Designing a minibinder against a Rhizophagus irregularis SAM domain-containing protein

The target was a SAM domain-containing protein from Rhizophagus irregularis.

Target sequence: MDLCLKEIIHNFTTNELLFYLDNLNLQLDQEDIEILKRSKISGPNFLHLNKEDLLRINLELGPAITLSVFISKINAGTVQQEDLIPCIMRMKRPYSEYF

Starting binder sequence: SEEGEEIAAQLLIILAASQKVTRSELEKAKRFRDAFERGESKAAQREAIRDAIEVLENQLKNPNLMKEIREAIREVLKKMRRLLRKVQ

Co-folded model of the target and the binder:
Amino acid sequence: MDLCLKEIIHNFTTNELLFYLDNLNLQLDQEDIEILKRSKISGPNFLHLNKEDLLRINLELGPAITLSVFISKINAGTVQQEDLIPCIMRMKRPYSEYF
Amino acid sequence: SEEGEEIAAQLLIILAASQKVTRSELEKAKRFRDAFERGESKAAQREAIRDAIEVLENQLKNPNLMKEIREAIREVLKKMRRLLRKVQ
């Protein structure tokens, strides 16, 4: 039985989630990643965030919209493999940057 | 080790991209993360690496994987085999 993307992300730690998001083509900068890290957002938490939550933790409007749209797609099951290719192509970044 | 933890994160990202993952495969990926994050014994780490290699080798049997994902799997497999030699 195959798991959906939502179930896989639900099992991400904060560091794994940040590594994943930073390697996608979501145009998040280092400050965005640091905000998520300080807020201790893990896979389970991430899936429940909306735009207002993201603004409340001090993300700028652009990143907040970008992430809220991505979260909606994960929850709706509409993320395609093609959307995830940038993450795969960019996996050469050191994971230690997310500690 | 940071190398093991990085490979564990790469494994999870690949599984997320493939979107054709069983519960058993996900649990093996989590087990691999735990073995290196917790600094378990070399024997436990080797077993976790072998299980993770099996997961990725099975993923390569899927003819419908996009070329980029297949290439990423091969890269991570090379890293896992090097890691296995280091954990002797």
């Amino acid at each position: 039985m195959d798991l959906c993307l939502k179930e896989i992300i639900h099992n991400f730690t904060t560091n794994e989630l940040l590594f994943y998001l930073d390697n996608l083509n979501l145009q998040l900068d280092q400050e965005d990643i640091e905000i998520l890290k300080r807020s201790k957002i893990s896979g389970p938490n991430f899936l429940h965030l909306n735009k207002e939550d993201l603004l409340r933790i001090n993300l700028e409007l652009g990143p907040a919209i970008t992430l809220s749209v991505f979260i909606s797609k994960i929850n709706a099951g509409t993320v395609q493999q093609e959307d995830l290719i940038p993450c795969i192509m960019r996996m050469k970044r050191p994971y230690s940057e997310y500690f | 080790s940071e190398e093991g933890e990085e490979i564990a994160a790469q494994l999870l990202i690949i599984l997320a991209a493939s979107q054709k993952v069983t519960r058993s495969e996900l649990e093996k990926a989590k087990r691999f993360r735990d073995a290196f994050e917790r600094g378990e014994s070399k024997a436990a780490q080797r077993e976790a690496i072998r299980d993770a290699i099996e997961v990725l080798e099975n993923q390569l049997k899927n003819p419908n994987l996009m070329k980029e994902i297949r290439e990423a799997i091969r890269e991570v497999l090379k890293k896992m085999r090097r890691l296995l030699r280091k954990v002797q």

Every structure here was computed, and each verdict on binding was a prediction drawn from a modelled interface, not a measurement.

1. The first mutant combined L12Q and R23K, and its predicted affinity was far lower than that of the starting parent sequence. In the binder's first helix, L12 had rested against target F12 and E16. Glutamine kept those contacts and added a hydrogen bond to target N11, while lysine at 23 largely let go of target L3. A polar amide may have suited the aromatic F12 poorly, though either change could have caused the drop.

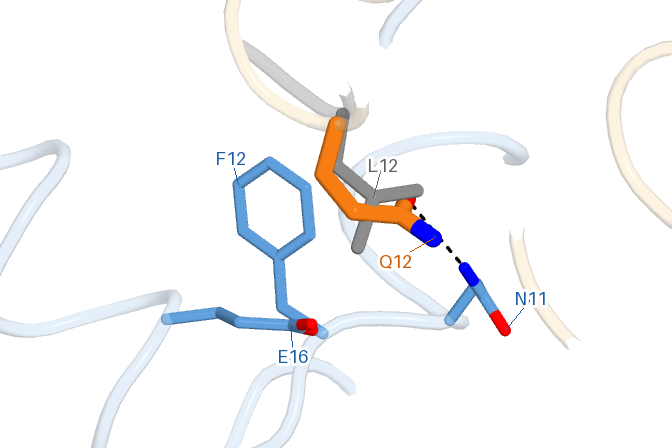
L12Q beside target N11, F12 and E16, with the old side chain in gray, the new one in orange and target residues in blue. Only one of the repeated predictions is pictured each time, with dashes for its possible hydrogen bonds; a bond that most other predictions lack is treated as absent in the text.

2. With S18Y and T22F, the modelled interaction stayed about the same, and neither change was kept. Phenylalanine on the binder's strand settled against target M1, which threonine had only grazed. Position 18 lost its backbone hydrogen bond to target Q81, but binder A17 picked one up, so gains and losses may have cancelled.

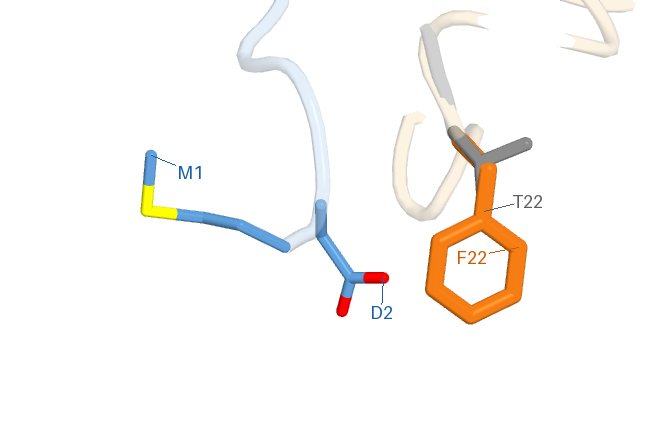
T22F with target M1 and D2.

3. L26T and N64H together made the modelled interaction much weaker. Leucine in the binder's second helix had touched target L3 and N11, whereas the shorter, polar threonine reached only L3. Loop position 64 hardly met target Q81 in either form, making poorer packing at 26 the likelier cause.

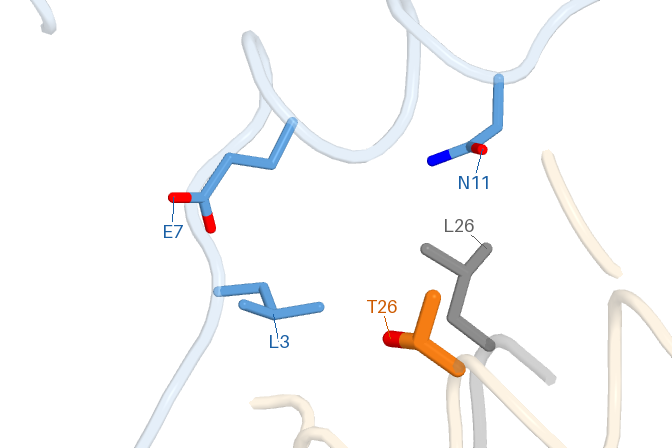
L26T near target L3, E7 and N11.

4. L26F, made alone, gave far lower predicted affinity. The ring kept leucine's contacts with target L3 and N11 and also reached I8, but binder V21 lost its own contact with that isoleucine. The extra bulk may have disturbed the fit of the neighbouring binder strand.

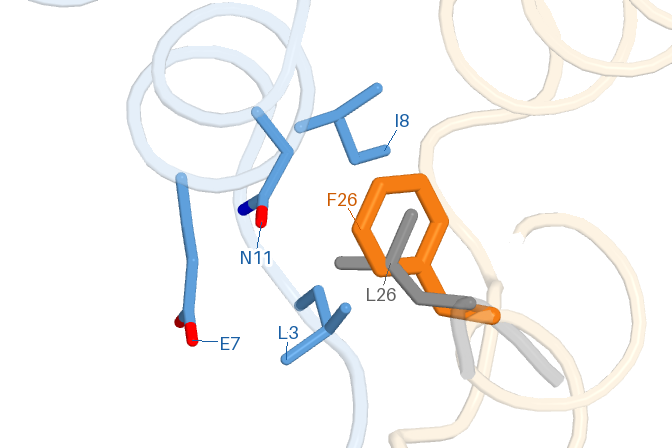
L26F among target L3, E7, I8 and N11.

5. The single change R33F weakened the modelled interaction sharply. From the second helix, arginine had formed a salt bridge with target E16 and a hydrogen bond to the backbone of target N11. Phenylalanine lay against target E16 and Y95 but could supply neither bond, suggesting that this acidic spot favored a positively charged partner.

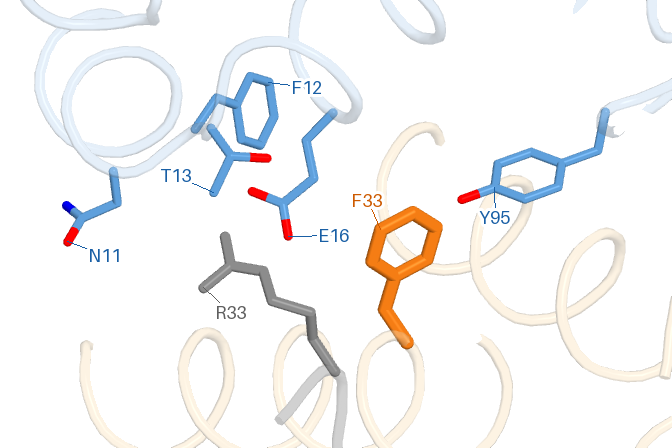
R33F with target N11, F12, T13, E16 and Y95.

6. Q19M and K30L raised predicted affinity, and this mutant became the parent sequence. In a binder loop, position 19 traded a hydrogen bond to the target's V79 backbone for packing against V79, Q81 and L84. Leucine at 30 stayed against target N11 without lysine's hydrogen bond. Nonpolar packing plausibly outweighed the lost bonds, although the two changes were not tested separately.

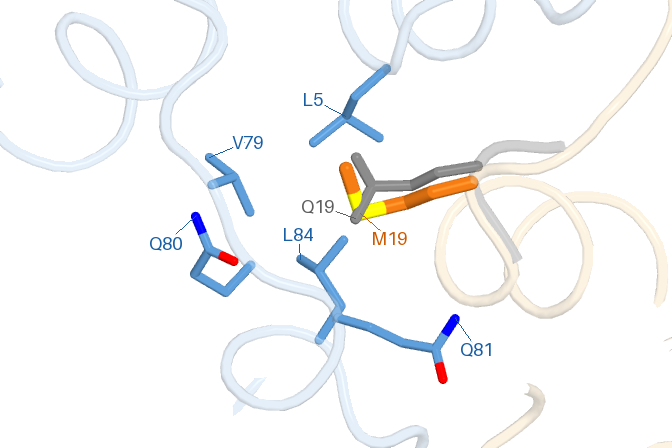
Q19M alongside target L5, V79, Q80, Q81 and L84.

7. With S18Q, the modelled interaction got stronger, and the change was carried forward. Glutamine, at the end of the first helix, only brushed target Q81, where serine had made a backbone hydrogen bond, so its own contacts did not explain the gain. The benefit may have been indirect: amid several shifts elsewhere, binder M19 gained a backbone-to-backbone hydrogen bond with target L5.

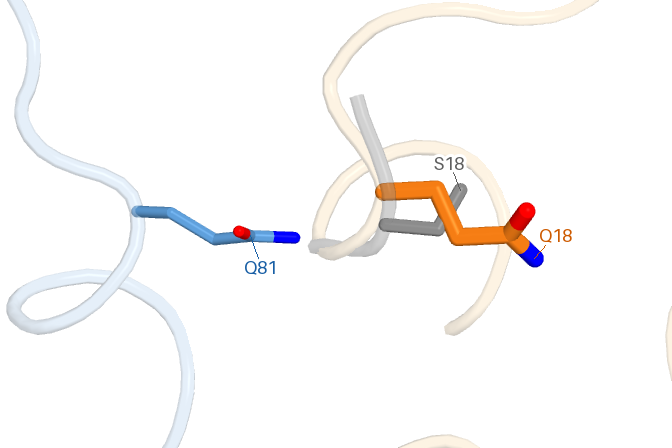
S18Q next to target Q81.

8. N62D left predicted affinity essentially unchanged, and the parent sequence stood. Neither asparagine nor aspartate at this loop position made lasting contact with the target, so the added charge probably had little to act on.

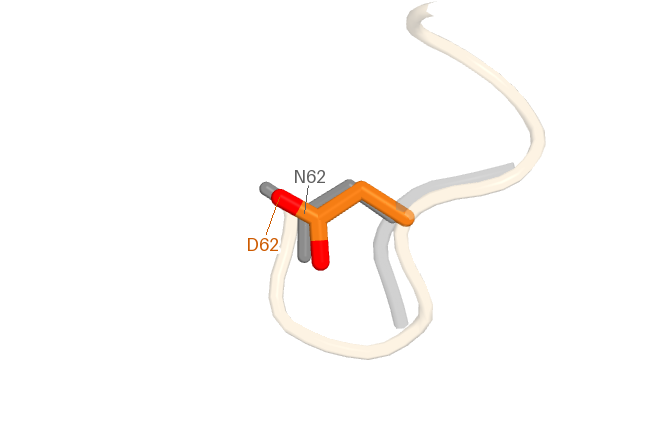
N62D, with no target residue close enough to be drawn.

9. Predicted affinity was much lower with L30H. Histidine sat against target N11 just as leucine had, but other packing disappeared, including binder L26 against target I8 and binder R33 against target E16. The rigid, polar ring may have unsettled the second helix, though the direct contact did not account for so large a loss.

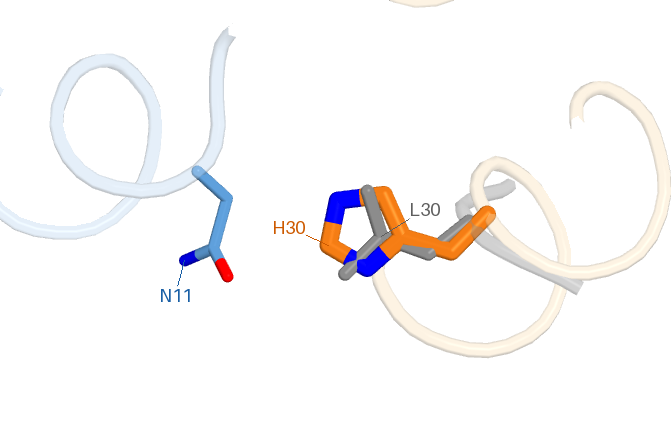
L30H beside target N11.

10. The mutant carrying L12I and L15K had a weaker modelled interaction. Isoleucine, which branches nearer the backbone than leucine, shifted the packing at 12 from target E16 to target F12. Position 15 only skimmed target I8 before and after. Binder E37 also came close to the like-charged target E16, a possible penalty that could not be assigned to either change.

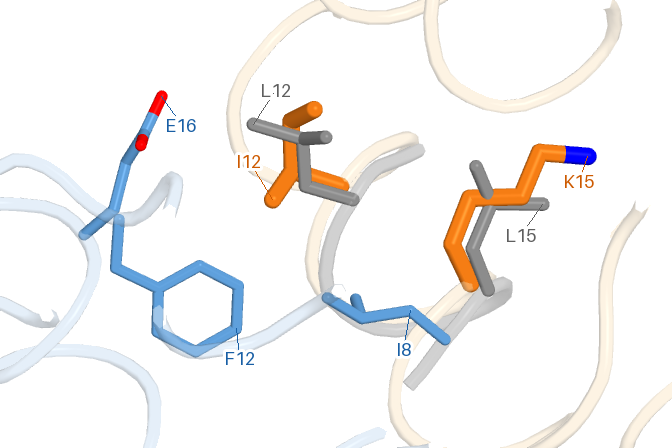
L12I and L15K with target I8, F12 and E16.

11. E6Y and E68Y lowered predicted affinity. In the first helix, E6 had leaned on target Y95; tyrosine added target F19 and F99, plus hydrogen bonds to the backbones of M91 and R93. In the fourth helix, Y68 kept glutamate's contacts with target I85 and M89. However, binder E2 and A9 lost packing, and binder K20 lost its salt bridge to target D2. The new contacts may have cost more than they returned.

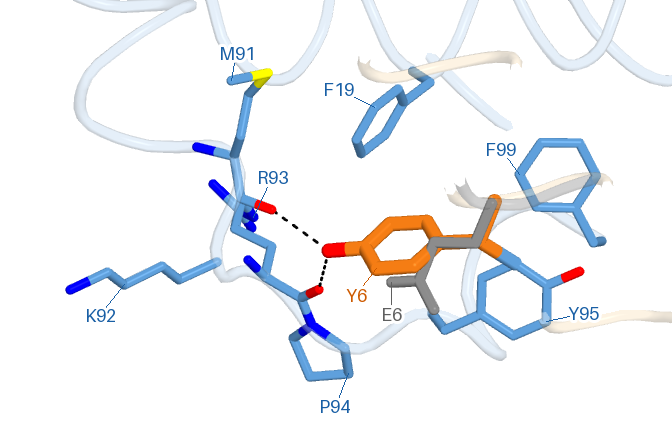
E6Y with target residues including F19, M91, R93, Y95 and F99.

12. The modelled interaction got weaker with E5L and L26P. Leucine at 5 firmed up a faint contact with target Y95, while proline at 26 held on to target L3 but lost I8. Proline lacks the backbone hydrogen that helices rely on, making it the more likely culprit in this pair.

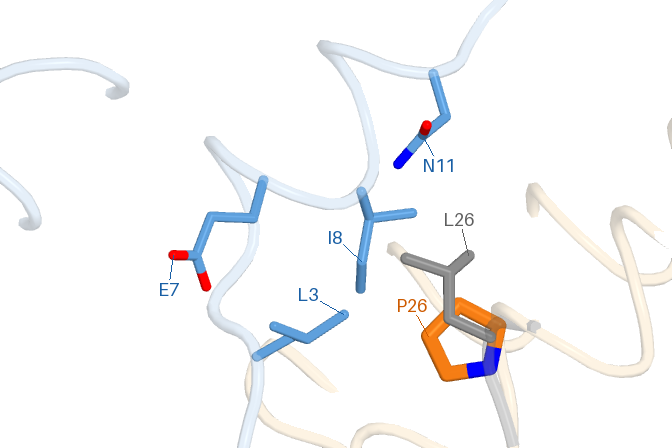
L26P near target L3, E7, I8 and N11.

13. E5Q made no appreciable difference to predicted affinity and was not retained. Glutamine in the first helix lay against target Y95 and F99, which glutamate had scarcely reached. Closer contact from this position apparently added little.

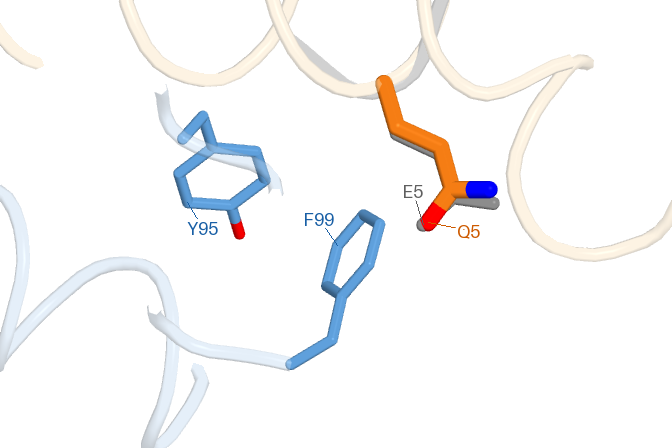
E5Q with target Y95 and F99.

14. I13M and T22R strengthened the modelled interaction, and both entered the parent sequence. Methionine in the first helix preserved isoleucine's contacts with target F19, Y20 and C87 and extended to F12. A longer, flexible, nonpolar side chain plausibly fitted this aromatic cluster better. Strand position 22 remained at the fringe of the interface, although a contribution from arginine could not be excluded.

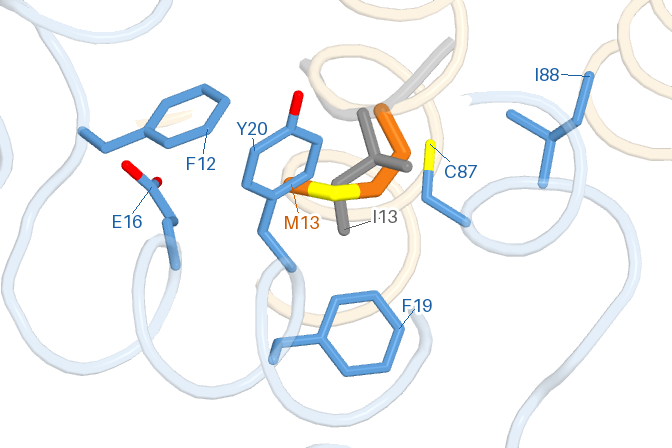
I13M among target F12, E16, F19, Y20, C87 and I88.

15. Pairing A17G with A72Q sent predicted affinity far lower. Glycine kept the backbone hydrogen bond to target Q81 but lost alanine's packing against target I88. In the fourth helix, Q72 still touched I88 and added a hydrogen bond to the target's P86 backbone. Binder M13 also slipped away from target F12. Either a more flexible first helix or extra bulk at 72 could have been responsible.

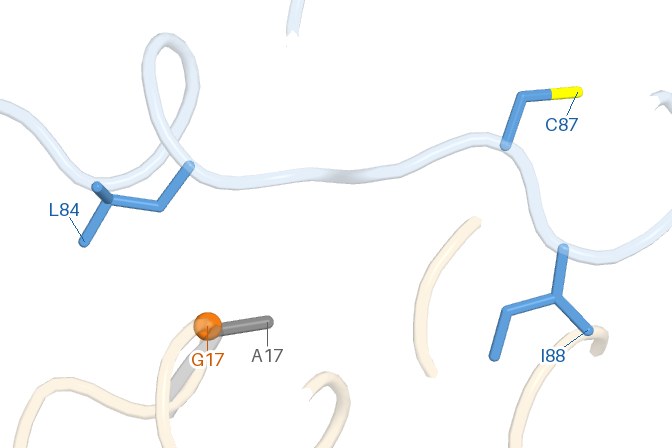
A17G beside target L84, C87 and I88.

16. L12K and A72L produced a weaker modelled interaction. Lysine retained the packing against target F12 and E16, adding a salt bridge to E16 and a hydrogen bond to the N11 backbone. Leucine at 72 reached target P86 as well as I88, while binder E5, E6 and Q10 all lost contacts. Stripping water from lysine's charge, or making room for leucine, may have outweighed the new bonds.

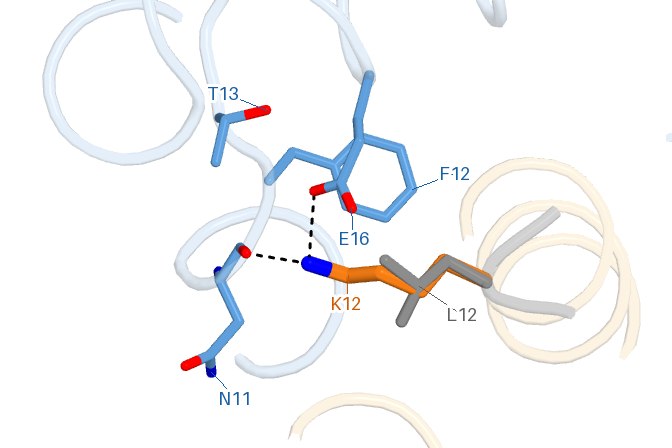
L12K with target N11, F12, T13 and E16.

17. With L12G and R33G, predicted affinity fell steeply. Position 12 gave up its packing against target F12 and E16, and position 33 lost all steady contact, including the salt bridge to E16. Both the missing side chains and glycine's tendency to loosen helices probably mattered, in unknown shares.

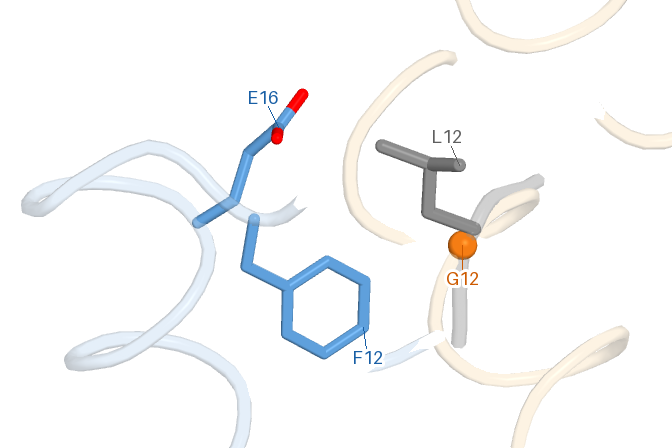
L12G near target F12 and E16.

18. A16V and E68K left the modelled interaction about as strong as before, so the parent sequence was kept. In the first helix, alanine had touched target Y20, and valine also reached target L5, I8, I9 and F12. Lysine at 68 lay against target I85 and M89 as glutamate had. The contacts did not explain why the broader packing brought no net gain.

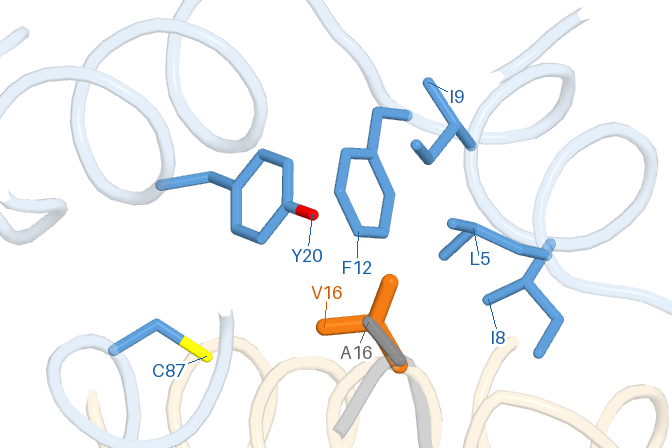
A16V among target L5, I8, I9, F12, Y20 and C87.

The best design overall was mutant 14, which carried I13M, S18Q, Q19M, T22R and K30L. Its predicted affinity was far higher than the starting binder's, and its interface was modelled with confidence.

Final binder sequence: SEEGEEIAAQLLMILAAQMKVRRSELEKALRFRDAFERGESKAAQREAIRDAIEVLENQLKNPNLMKEIREAIREVLKKMRRLLRKVQ

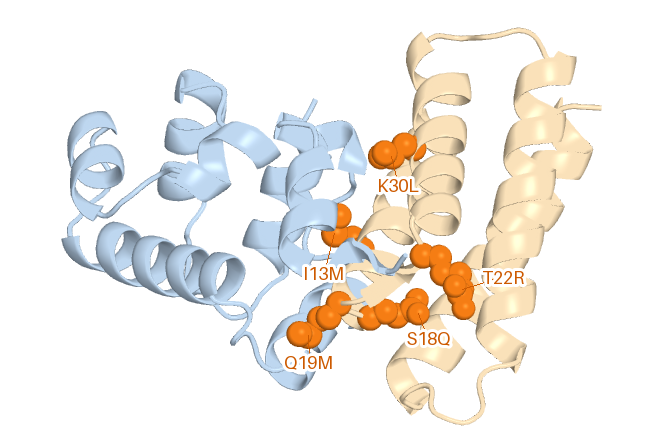
The whole final complex, with the target in pale blue, the binder in pale orange and side chains that differ from the start as orange spheres.

For this target, the predictions favored a largely nonpolar face on the binder's first helix: leucine at 12 against target F12 and E16, methionine at 13 among target F12, F19, Y20 and C87, and alanine at 17 against target I88. They also favored glutamine at 18 and, as a pair, methionine at 19 beside target L84 and leucine at 30 beside target N11. The backbones of binder M19, V21 and R23 bonded to those of target L5, L3 and M1, while binder M66, E68, I69 and A72 covered the target's I85, I88 and M89 patch. In the second helix, single changes supported a medium-sized aliphatic residue at 26 and a positively charged arginine at 33, facing target E16.

The clearest things to avoid, by these predictions, were phenylalanine at binder position 26 or 33 and histidine at 30. Every mutant that replaced binder L12, enlarged A72, or put glycine or proline into an interface helix also had lower predicted affinity, though each carried two changes. Extra contacts alone did not ensure a stronger modelled interaction, particularly when neighbouring residues lost theirs.